Refining an antibody Fv against the Lj965 prophage protein

The target is the Lj965 prophage protein: MTTIIGFEEYFSKIERKNCMRLIPVKQATTLLKRICNDKSKYREIKLLTAKKGRSITVKNNGIELTLIENGYLHFSKNYSLKEISTCRHAVQAAFRKEFPRSNRAYLMTVLE

The starting Fv, numbered sequentially along each of VH and VL, is: VH: DVQLQESGPSLVKPSQTLSLTCSVTGDSVGRRVWSWIRKFPGNRLEYMGYVTPLGETGYNPSLKSRISITRDTSKNQYYLDLNSVTTEDTATYYCANKSLRYWGQGTLVTVSA VL: DIVLTQSPATLSVTPGNSVSLSCRASQSIEKYLHWYQQKSHESPRLLIKYASTLLSGIPSRFSGSGSGTDFTLSINSVETEDFGMYFCQQGAQLLLTFGGGTKLEIK

Backbone model:
């Protein structure tokens, strides 16, 4: 069975893949703090190093936060959004680990 | 809070190029897919084409040799050029977002000698 | 090209009565069918996405049904502000197409 991929679905994927912007690391840390909230407007934040060799991805479904590291570490872990301080610590530690010498990072976001 | 507004001439002579501007607020022209649509007298709607974040375009085959959609991300605008117009191109022109949820107010362009 | 055929072309109704508008696609578009209202001197207003999903702010008297090739827009207890043009639009291909429209007018 072949399922049709519609116009909007096709271009939403293209928008997500091609809407990368370079931001200062300070702005990246602010965005990472903001996604660690059960009322966050961001559904997903992905940050890549300037050479795009390392990344972290943070997903927020309103109940849990999923942290994905793909760089020096390769793993995925879930955190409860009821424990915001734990979420923020984990996300910031992962960012420092994967971006130790970066002044800027590429940013991709998905909004609620 | 995305808003779109068309601007350009309301009267174009046959064989000339119809050129329209869409000004966008509340979102970035360079980050989304944007569309042009027109409505002919008699209430027929025609999708004209789109432009992507990479600047790639797709056009209605009926217009492919005459249409160009471009953009200027620094002005947050995108454009329609339709070459070699005839009276059959008289229509109300709309800009719209990818999902066709947000539309400009529309601008009537009359092609007449 | 996917052709959308709307019927009837014109539908006359007394306010308070219910109506159904038809849209038929020349090939299966699954549920990639959207409905718009356009009143005189206004831009099209999206009512329903994906055959049956009512947009926020649209009165609940509007509903949509169907999949594949046969689709219906229903308006229960038509109100005077409902008169105008109704268009279906398919989003199943990169070339979007619209139906010819149904004019809903007062009887």
């Amino acid at each position: 069975m072949t399922t049709i991929i519609g116009f909007e679905e096709y271009f939403s994927k293209i928008e997500r893949k091609n809407c990368m912007r370079l931001i200062p690391v300070k702005q990246a840390t602010t965005l990472l703090k903001r996604i660690c909230n059960d009322k966050s407007k961001y559904r997903e934040i992905k940050l890549l190093t300037a050479k795009k060799g390392r990344s972290i991805t943070v997903k927020n479904n309103g109940i849990e936060l999923t942290l994905i590291e793909n760089g020096y570490l390769h793993f995925s872990k879930n955190y409860s959004l009821k424990e915001i301080s734990t979420c923020r610590h984990a996300v910031q530690a992962a960012f420092r680990k994967e971006f130790p010498r970066s002044n800027r990072a590429y940013l991709m976001t998905v909004l609620e | 809070d995305v808003q779109l507004q068309e601007s350009g001439p309301s009267l174009v002579k046959p064989s000339q190029t119809l050129s329209l501007t869409c000004s966008v607020t509340g979102d970035s022209v360079g980050r989304r897919v944007w569309s042009w649509i027109r409505k002919f007298p008699g209430n027929r709607l025609e999708y004209m084409g789109y432009v992507t974040p990479l600047g790639e375009t797709g056009y209605n085959p009926s217009l492919k040799s005459r249409i160009s959609i471009t953009r200027d991300t620094s002005k947050n605008q995108y454009y329609l050029d339709l070459n070699s117009v005839t009276t059959e191109d008289t229509a109300t022109y709309y800009c719209a977002n990818k999902s066709l949820r947000y539309w400009g107010q529309g601008t009537l362009v009359t092609v007449s000698a | 090209d996917i052709v959308l055929t709307q019927s009837p072309a014109t539908l006359s109704v007394t306010p308070g009565n219910s109506v159904s508008l038809s849209c038929r696609a020349s090939q299966s578009i699954e549920k990639y069918l959207h409905w718009y209202q356009q009143k005189s001197h206004e831009s099209p207003r999206l009512l329903i996405k994906y055959a049956s999903t009512l947009l926020s702010g649209i009165p609940s008297r509007f509903s949509g049904s169907g999949s594949g090739t046969d689709f219906t827009l229903s308006i229960n207890s038509v109100e005077t502000e409902d008169f105008g043009m109704y268009f279906c639009q398919q989003g199943a291909q990169l070339l979007l197409t619209f139906g010819g429209g149904t004019k809903l007018e007062i009887k």

All structures and binding effects here are model predictions, and experiments might show something different.

The first mutant, VH p.Leu54Ile, is predicted to bind about as well as the starting design. Leucine at this CDR-H2 position rests against target Asn18, and isoleucine does the same. Moving the branch point of the side chain seems to matter little, and the starting design remains the current lead.

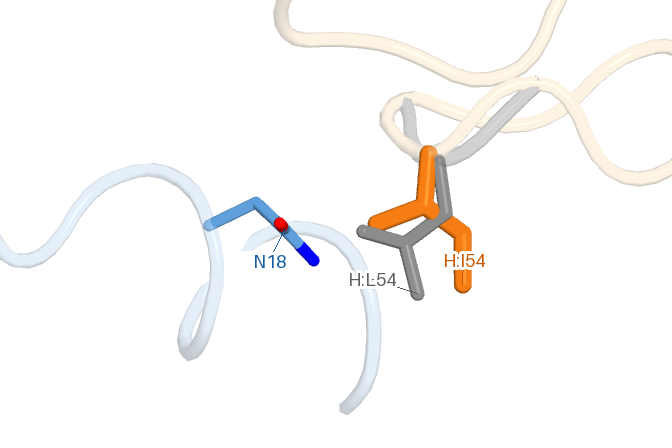
VH p.Leu54Ile beside target Asn18, with the old side chain in gray, the new one in orange and the target in blue. Throughout, dashed lines are the polar contacts of just the one model drawn; some don't hold up in repeat predictions, and the text doesn't count them.

With VL p.Glu30Tyr, predicted affinity falls. The CDR-L1 glutamate lies against target Ile4 and hydrogen-bonds to its backbone. A bulky ring may be unable to reproduce that arrangement, although the mutant cannot be placed reliably enough to tell.

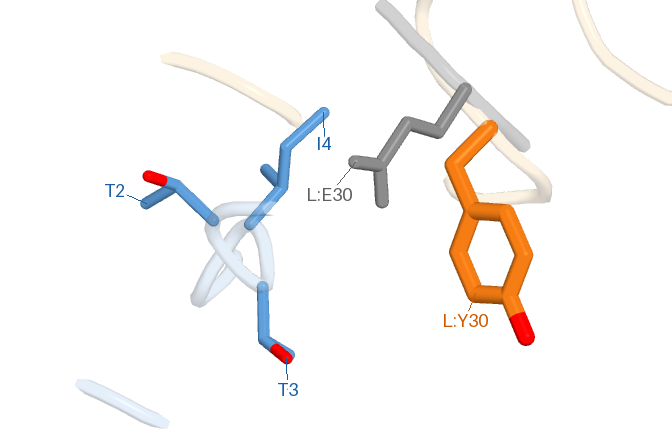
VL p.Glu30Tyr with target Thr2, Thr3 and Ile4.

Combining VH p.Val33Ala with VL p.Glu30Met/p.Tyr50Arg is expected to hurt binding. In the current lead, VH Val33 touches target Phe11 and Glu15, while VL Glu30 and Tyr50 hydrogen-bond to target Ile4 and Glu9, respectively. Alanine offers less nonpolar surface and methionine lacks the carboxylate, but the mutant's position is uncertain and no replacement can be singled out.

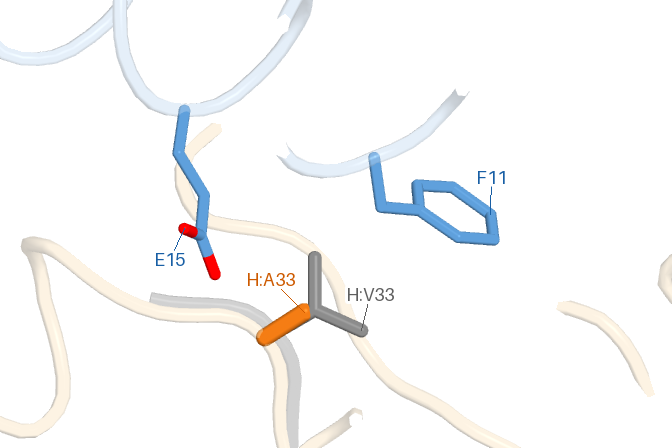
VH p.Val33Ala overlaid on the current lead's pose, with target Phe11 and Glu15.

The mutant VL p.Leu96Phe is predicted to bind more weakly. Leu96, in CDR-L3, sits against target Phe7. Pairing two aromatic rings can be favorable, but no dependable binding geometry emerges here, perhaps because the space suits leucine better than a larger, rigid ring.

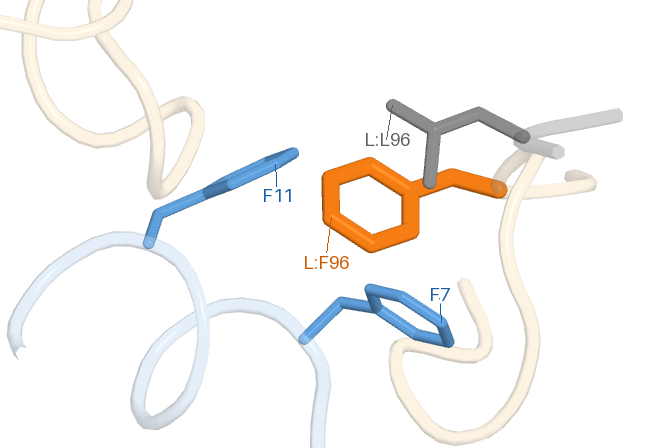
VL p.Leu96Phe with target Phe7 and Phe11.

For VH p.Pro53Tyr with VL p.Tyr32Thr/p.Gly91Ser, computed binding goes down. VH Pro53 originally touches target Glu15, VL Tyr32 hydrogen-bonds to the target backbone at Ile4 and Gly6, and VL Gly91 shares a main-chain hydrogen bond with target Phe7. Threonine is probably too short to stand in for tyrosine, though the new contacts are unresolved and the other replacements may contribute.

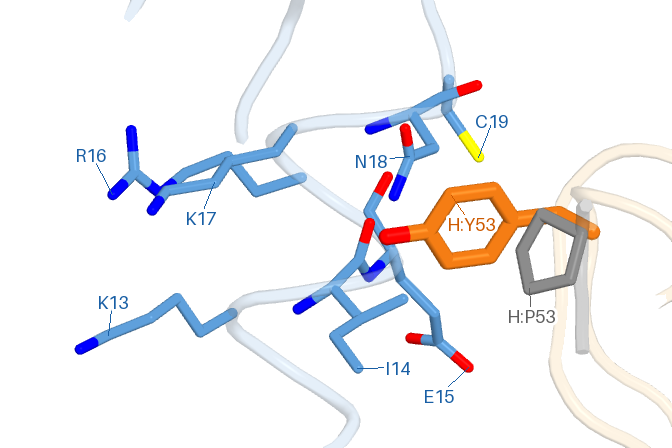
VH p.Pro53Tyr overlaid on the current lead's pose, with target Lys13 through Cys19.

Next comes VH p.Val33Arg/p.Lys98His with VL p.Tyr32Glu, which is predicted to bind far worse. VH Lys98, in CDR-H3, lies along a target helix, hydrogen-bonding to Ser12 and forming a salt bridge with Glu15. Histidine is shorter and mostly neutral, arginine brings bulk and charge toward target Phe11, and glutamate removes the VL Tyr32 ring. Any of these could explain why the mutant has no well-defined fit.

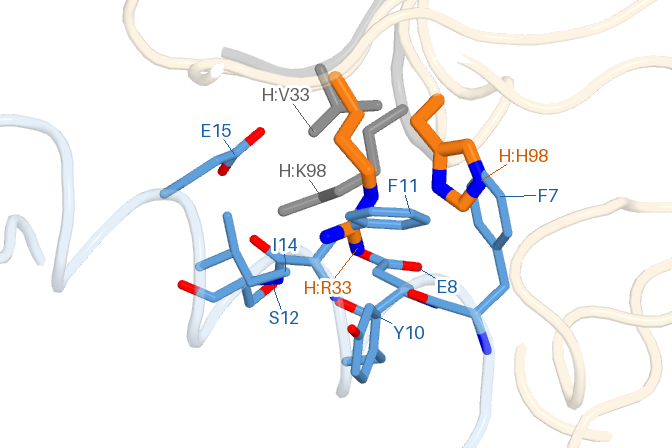
VH p.Val33Arg/p.Lys98His overlaid on the current lead's pose, near target Phe7, Phe11, Ser12 and Glu15.

With VL p.Tyr50Ser/p.Leu96Phe, the Fv is predicted to bind more weakly. Serine probably cannot reach target Glu9 as the CDR-L2 tyrosine does, but the modelled complex is too uncertain to confirm this. Since VL p.Leu96Phe is unfavorable alone, the serine need not be responsible.

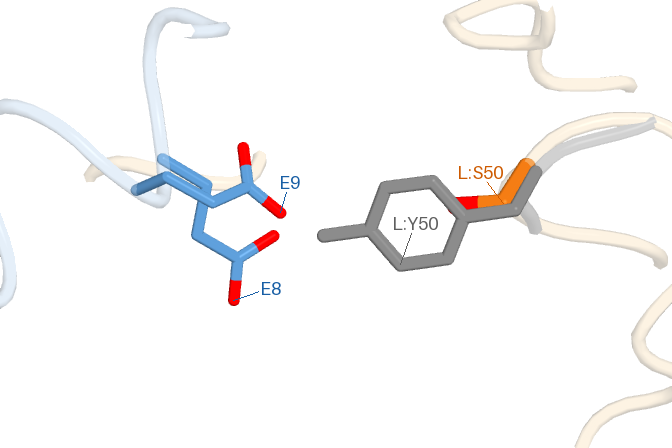
VL p.Tyr50Ser overlaid on the current lead's pose, with target Glu8 and Glu9.

The replacement VL p.Gln93Ser leaves predicted affinity essentially unchanged. Both glutamine and serine only graze target Phe7, so this CDR-L3 side chain appears to contribute little. The replacement is not kept.

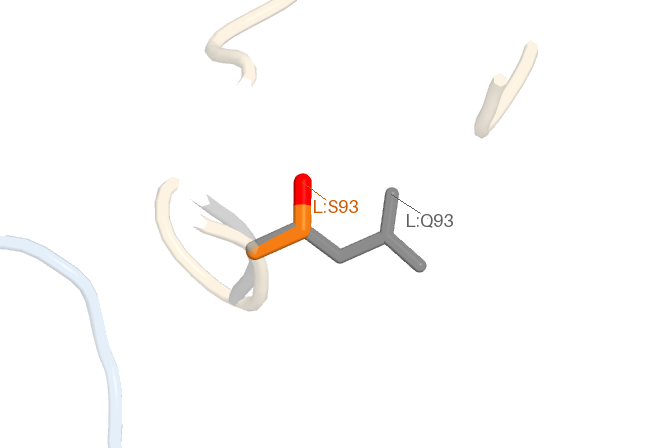
VL p.Gln93Ser, with no target residue close enough to be drawn.

After VL p.Gly91Leu, computed binding stays about level. The hydrogen bond to target Phe7 survives, as is plausible for a bond between main chains. Elsewhere, VH Lys98 gains a salt bridge with target Glu8 and VL Gln27 bonds to target Thr2. In exchange, VH Tyr50 leaves target Phe7, VH Pro53 leaves target Glu15, and VL Glu30 loses its bond to target Ile4. These shifts seem to cancel, and glycine stays.

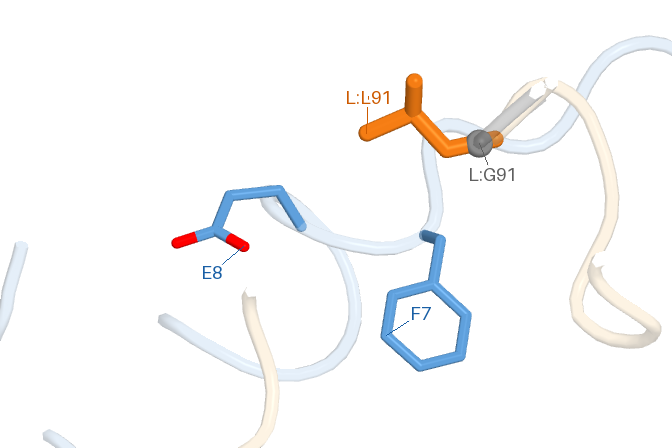
VL p.Gly91Leu with target Phe7 and Glu8.

Joining VH p.Arg32Asp to VL p.Tyr32Leu/p.Tyr50Leu is expected to hurt. VH Arg32 touches target Glu15, so aspartate could put like charges together. Leucine side chains also cannot make the hydrogen bonds that the tyrosines form with target Ile4, Gly6 and Glu9. Without a trustworthy structure of the mutant, both explanations remain inferences.

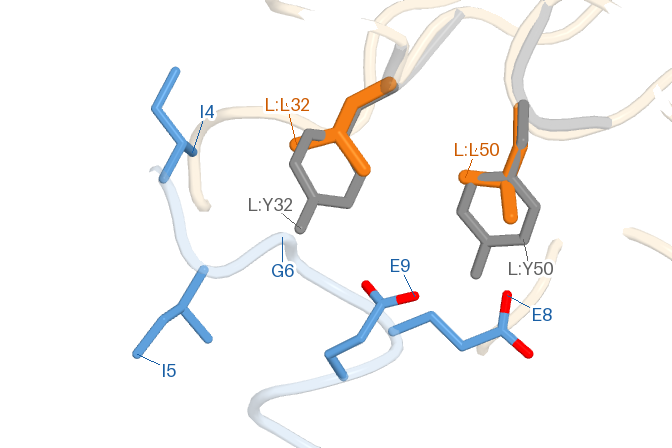
VL p.Tyr32Leu/p.Tyr50Leu overlaid on the current lead's pose, near target Ile4, Gly6, Glu8 and Glu9.

The mutant carrying VH p.Arg32His/p.Pro53Asp and VL p.Tyr32Pro is predicted to bind worse. Both original VH residues touch target Glu15, which may repel the new aspartate. Proline removes the side chain that bonds to target Ile4 and Gly6 and may distort CDR-L1. How this mutant sits is unclear, and the effects cannot be separated.

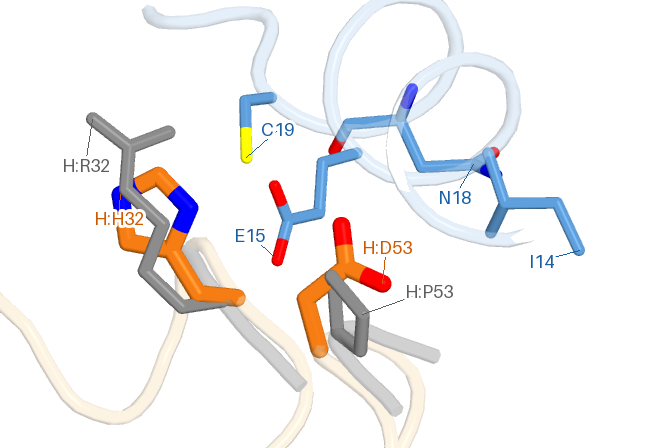
VH p.Arg32His/p.Pro53Asp overlaid on the current lead's pose, with target Ile14, Glu15, Asn18 and Cys19.

With VH p.Tyr50Glu and VL p.Ser28Asp/p.Tyr50Lys, predicted affinity falls sharply. VH Tyr50, in CDR-H2, covers target Phe7 and Phe11, and burying a carboxylate against those rings would probably be costly. VL Ser28 only brushes target Ile4, while VL Tyr50 bonds to target Glu9. The glutamate is a reasonable suspect, but it is not tested alone and the mutant has no reliable placement.

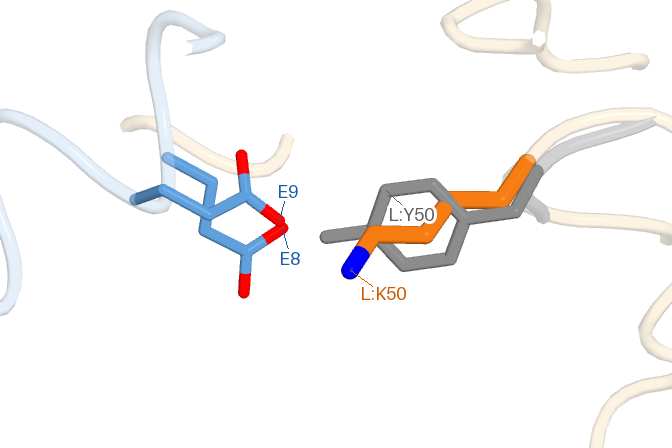
VL p.Tyr50Lys overlaid on the current lead's pose, with target Glu8 and Glu9.

Pairing VH p.Arg31Asp with VL p.Tyr50Ile makes little difference to computed binding. The CDR-H1 aspartate keeps the contact with target Cys19 and turns a like-charge encounter with target Arg21 into a salt bridge. The isoleucine makes no lasting contact, although VL Tyr32 takes over the hydrogen bond to target Glu9. VL Lys49 also switches its salt bridge from target Glu8 to Glu112. Gains may offset losses, and the starting design is still the current lead.

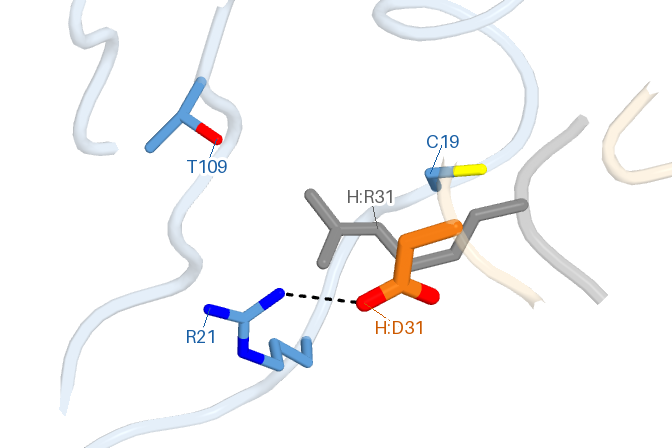
VH p.Arg31Asp with target Cys19, Arg21 and Thr109.

The mutant VH p.Arg32Tyr is predicted to bind more tightly. Arginine at this CDR-H1 position touches only target Glu15. Tyrosine keeps that contact, lies against Val110 and Leu111 on a target strand, and hydrogen-bonds to the neighboring Thr109. A ring tipped with a hydroxyl seems well suited to this nonpolar patch with a polar edge. In addition, VH Asp27 gains a salt bridge with target Lys41, and VH Asn97 and Tyr102 engage target Glu112. This mutant becomes the current lead.

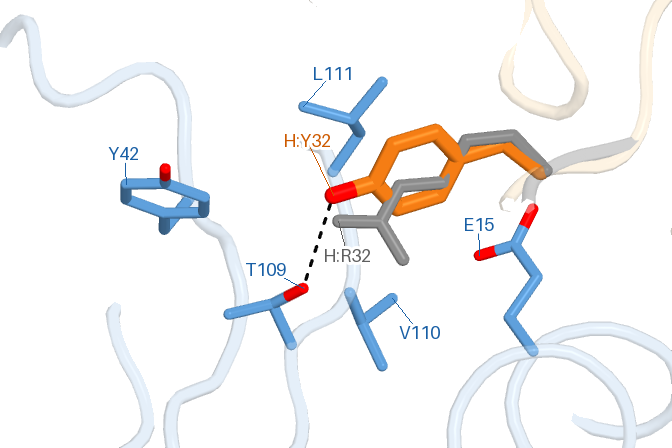
VH p.Arg32Tyr with target Glu15, Tyr42, Thr109, Val110 and Leu111.

When VH p.Arg31Leu and VL p.Leu96Phe are added to that lead, computed binding goes down steeply. VH Arg31 lies against target Cys19 and Arg21, and leucine would remove the like-charge pairing, yet no credible complex results. The phenylalanine may again crowd target Phe7, though the share due to each replacement is unknown. Neither is kept.

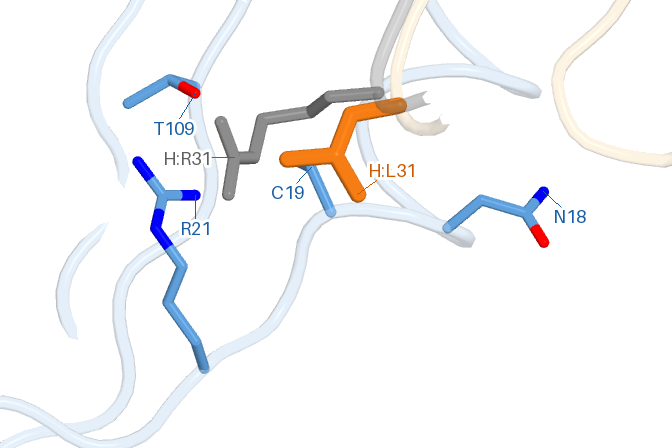
VH p.Arg31Leu overlaid on the current lead's pose, with target Asn18, Cys19, Arg21 and Thr109.

The combination of VH p.Gly30Ser/p.Lys98Ala and VL p.Thr53Val is expected to help. VH Ser30 just reaches target Cys19, where glycine has no stable contact, and VL Val53 in CDR-L2 touches target Gly62 as well as Ile63. VH Ala98 retains only target Phe11, giving up the lysine's other contacts, including its bonds to target Ser12 and Glu15. Meanwhile, VH Val33 and Thr52 shift their packing toward target Ile14, and VH Asp27 bonds to target Tyr42.

The contacts alone do not clearly explain the gain. Alanine may spare the cost of burying a charge, and valine may suit target Ile63 better than polar threonine does, but neither is tested separately. All three replacements pass into the current lead.

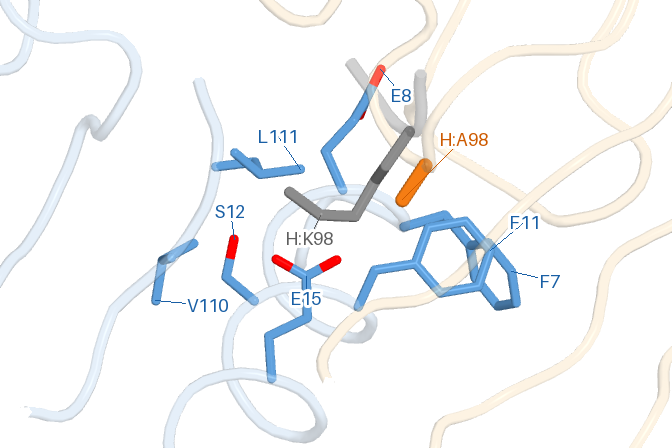
VH p.Lys98Ala near target Phe7, Glu8, Phe11, Ser12 and Glu15.

With VH p.Leu54Thr/p.Ser99Arg, predicted affinity rises. VH Leu54 by now only skims target Asn18, and threonine makes no persistent contact. In CDR-H3, Ser99 bonds to the backbone of target Glu112, whereas arginine hydrogen-bonds to target Ser12 and the backbones of Glu8 and Leu111. It also lies against target Glu8, Arg43 and Glu112. Its length and multiple donors appear to link helix and strand, despite the like charge of target Arg43. The contacts point to arginine, although the two replacements are not separated, and both are kept.

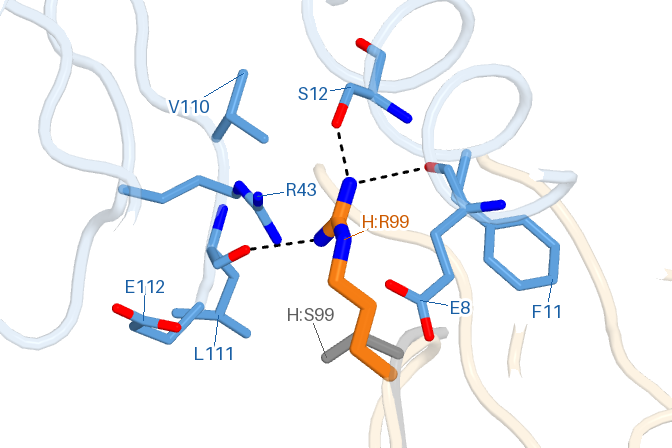
VH p.Ser99Arg near target Glu8, Ser12, Arg43, Leu111 and Glu112.

The best design overall carries VH p.Gly30Ser/p.Arg32Tyr/p.Leu54Thr/p.Lys98Ala/p.Ser99Arg and VL p.Thr53Val. It is predicted to bind far more tightly than the starting Fv, and its interface is modelled with confidence.

Its sequence is: VH: DVQLQESGPSLVKPSQTLSLTCSVTGDSVSRYVWSWIRKFPGNRLEYMGYVTPTGETGYNPSLKSRISITRDTSKNQYYLDLNSVTTEDTATYYCANARLRYWGQGTLVTVSA VL: DIVLTQSPATLSVTPGNSVSLSCRASQSIEKYLHWYQQKSHESPRLLIKYASVLLSGIPSRFSGSGSGTDFTLSINSVETEDFGMYFCQQGAQLLLTFGGGTKLEIK

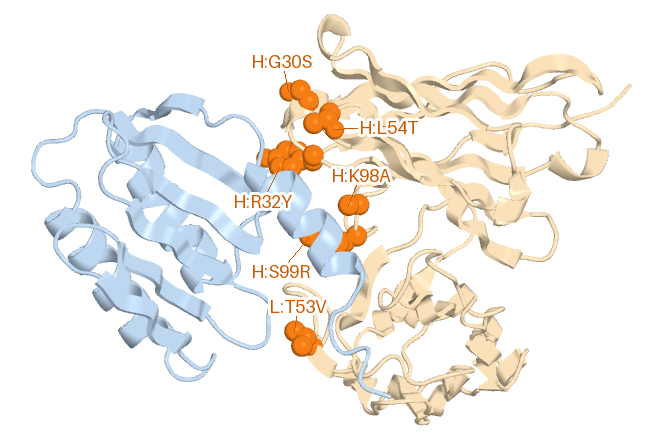
The final complex, with the target in pale blue, the Fv in pale orange and the side chains that differ from the start as orange spheres.

The predictions favor a binder that covers the target helix from Phe7 to Glu15 and also reaches target Thr109 to Glu112. Tyrosine at VH position 32 spans both and is the only replacement shown to improve computed binding by itself. In CDR-H3, the favored pattern is a small residue at position 98 against target Phe11 and a long hydrogen-bond donor at 99. Those choices, like valine at VL position 53, rest on combined mutants.

Around this core, the predictions favor keeping nonpolar or aromatic side chains at VH Val33, VH Tyr50 and VL Leu94 against target Phe7, Phe11 and Ile14, along with VL Tyr32 for its bond to the target backbone. VH position 54 and VL positions 91 and 93 tolerate the replacements tried. The clearest things to avoid are phenylalanine at VL position 96 and tyrosine at VL position 30. Less certainly, the predictions also disfavor charged residues at VH positions 33 and 50 and the loss of VL Tyr32.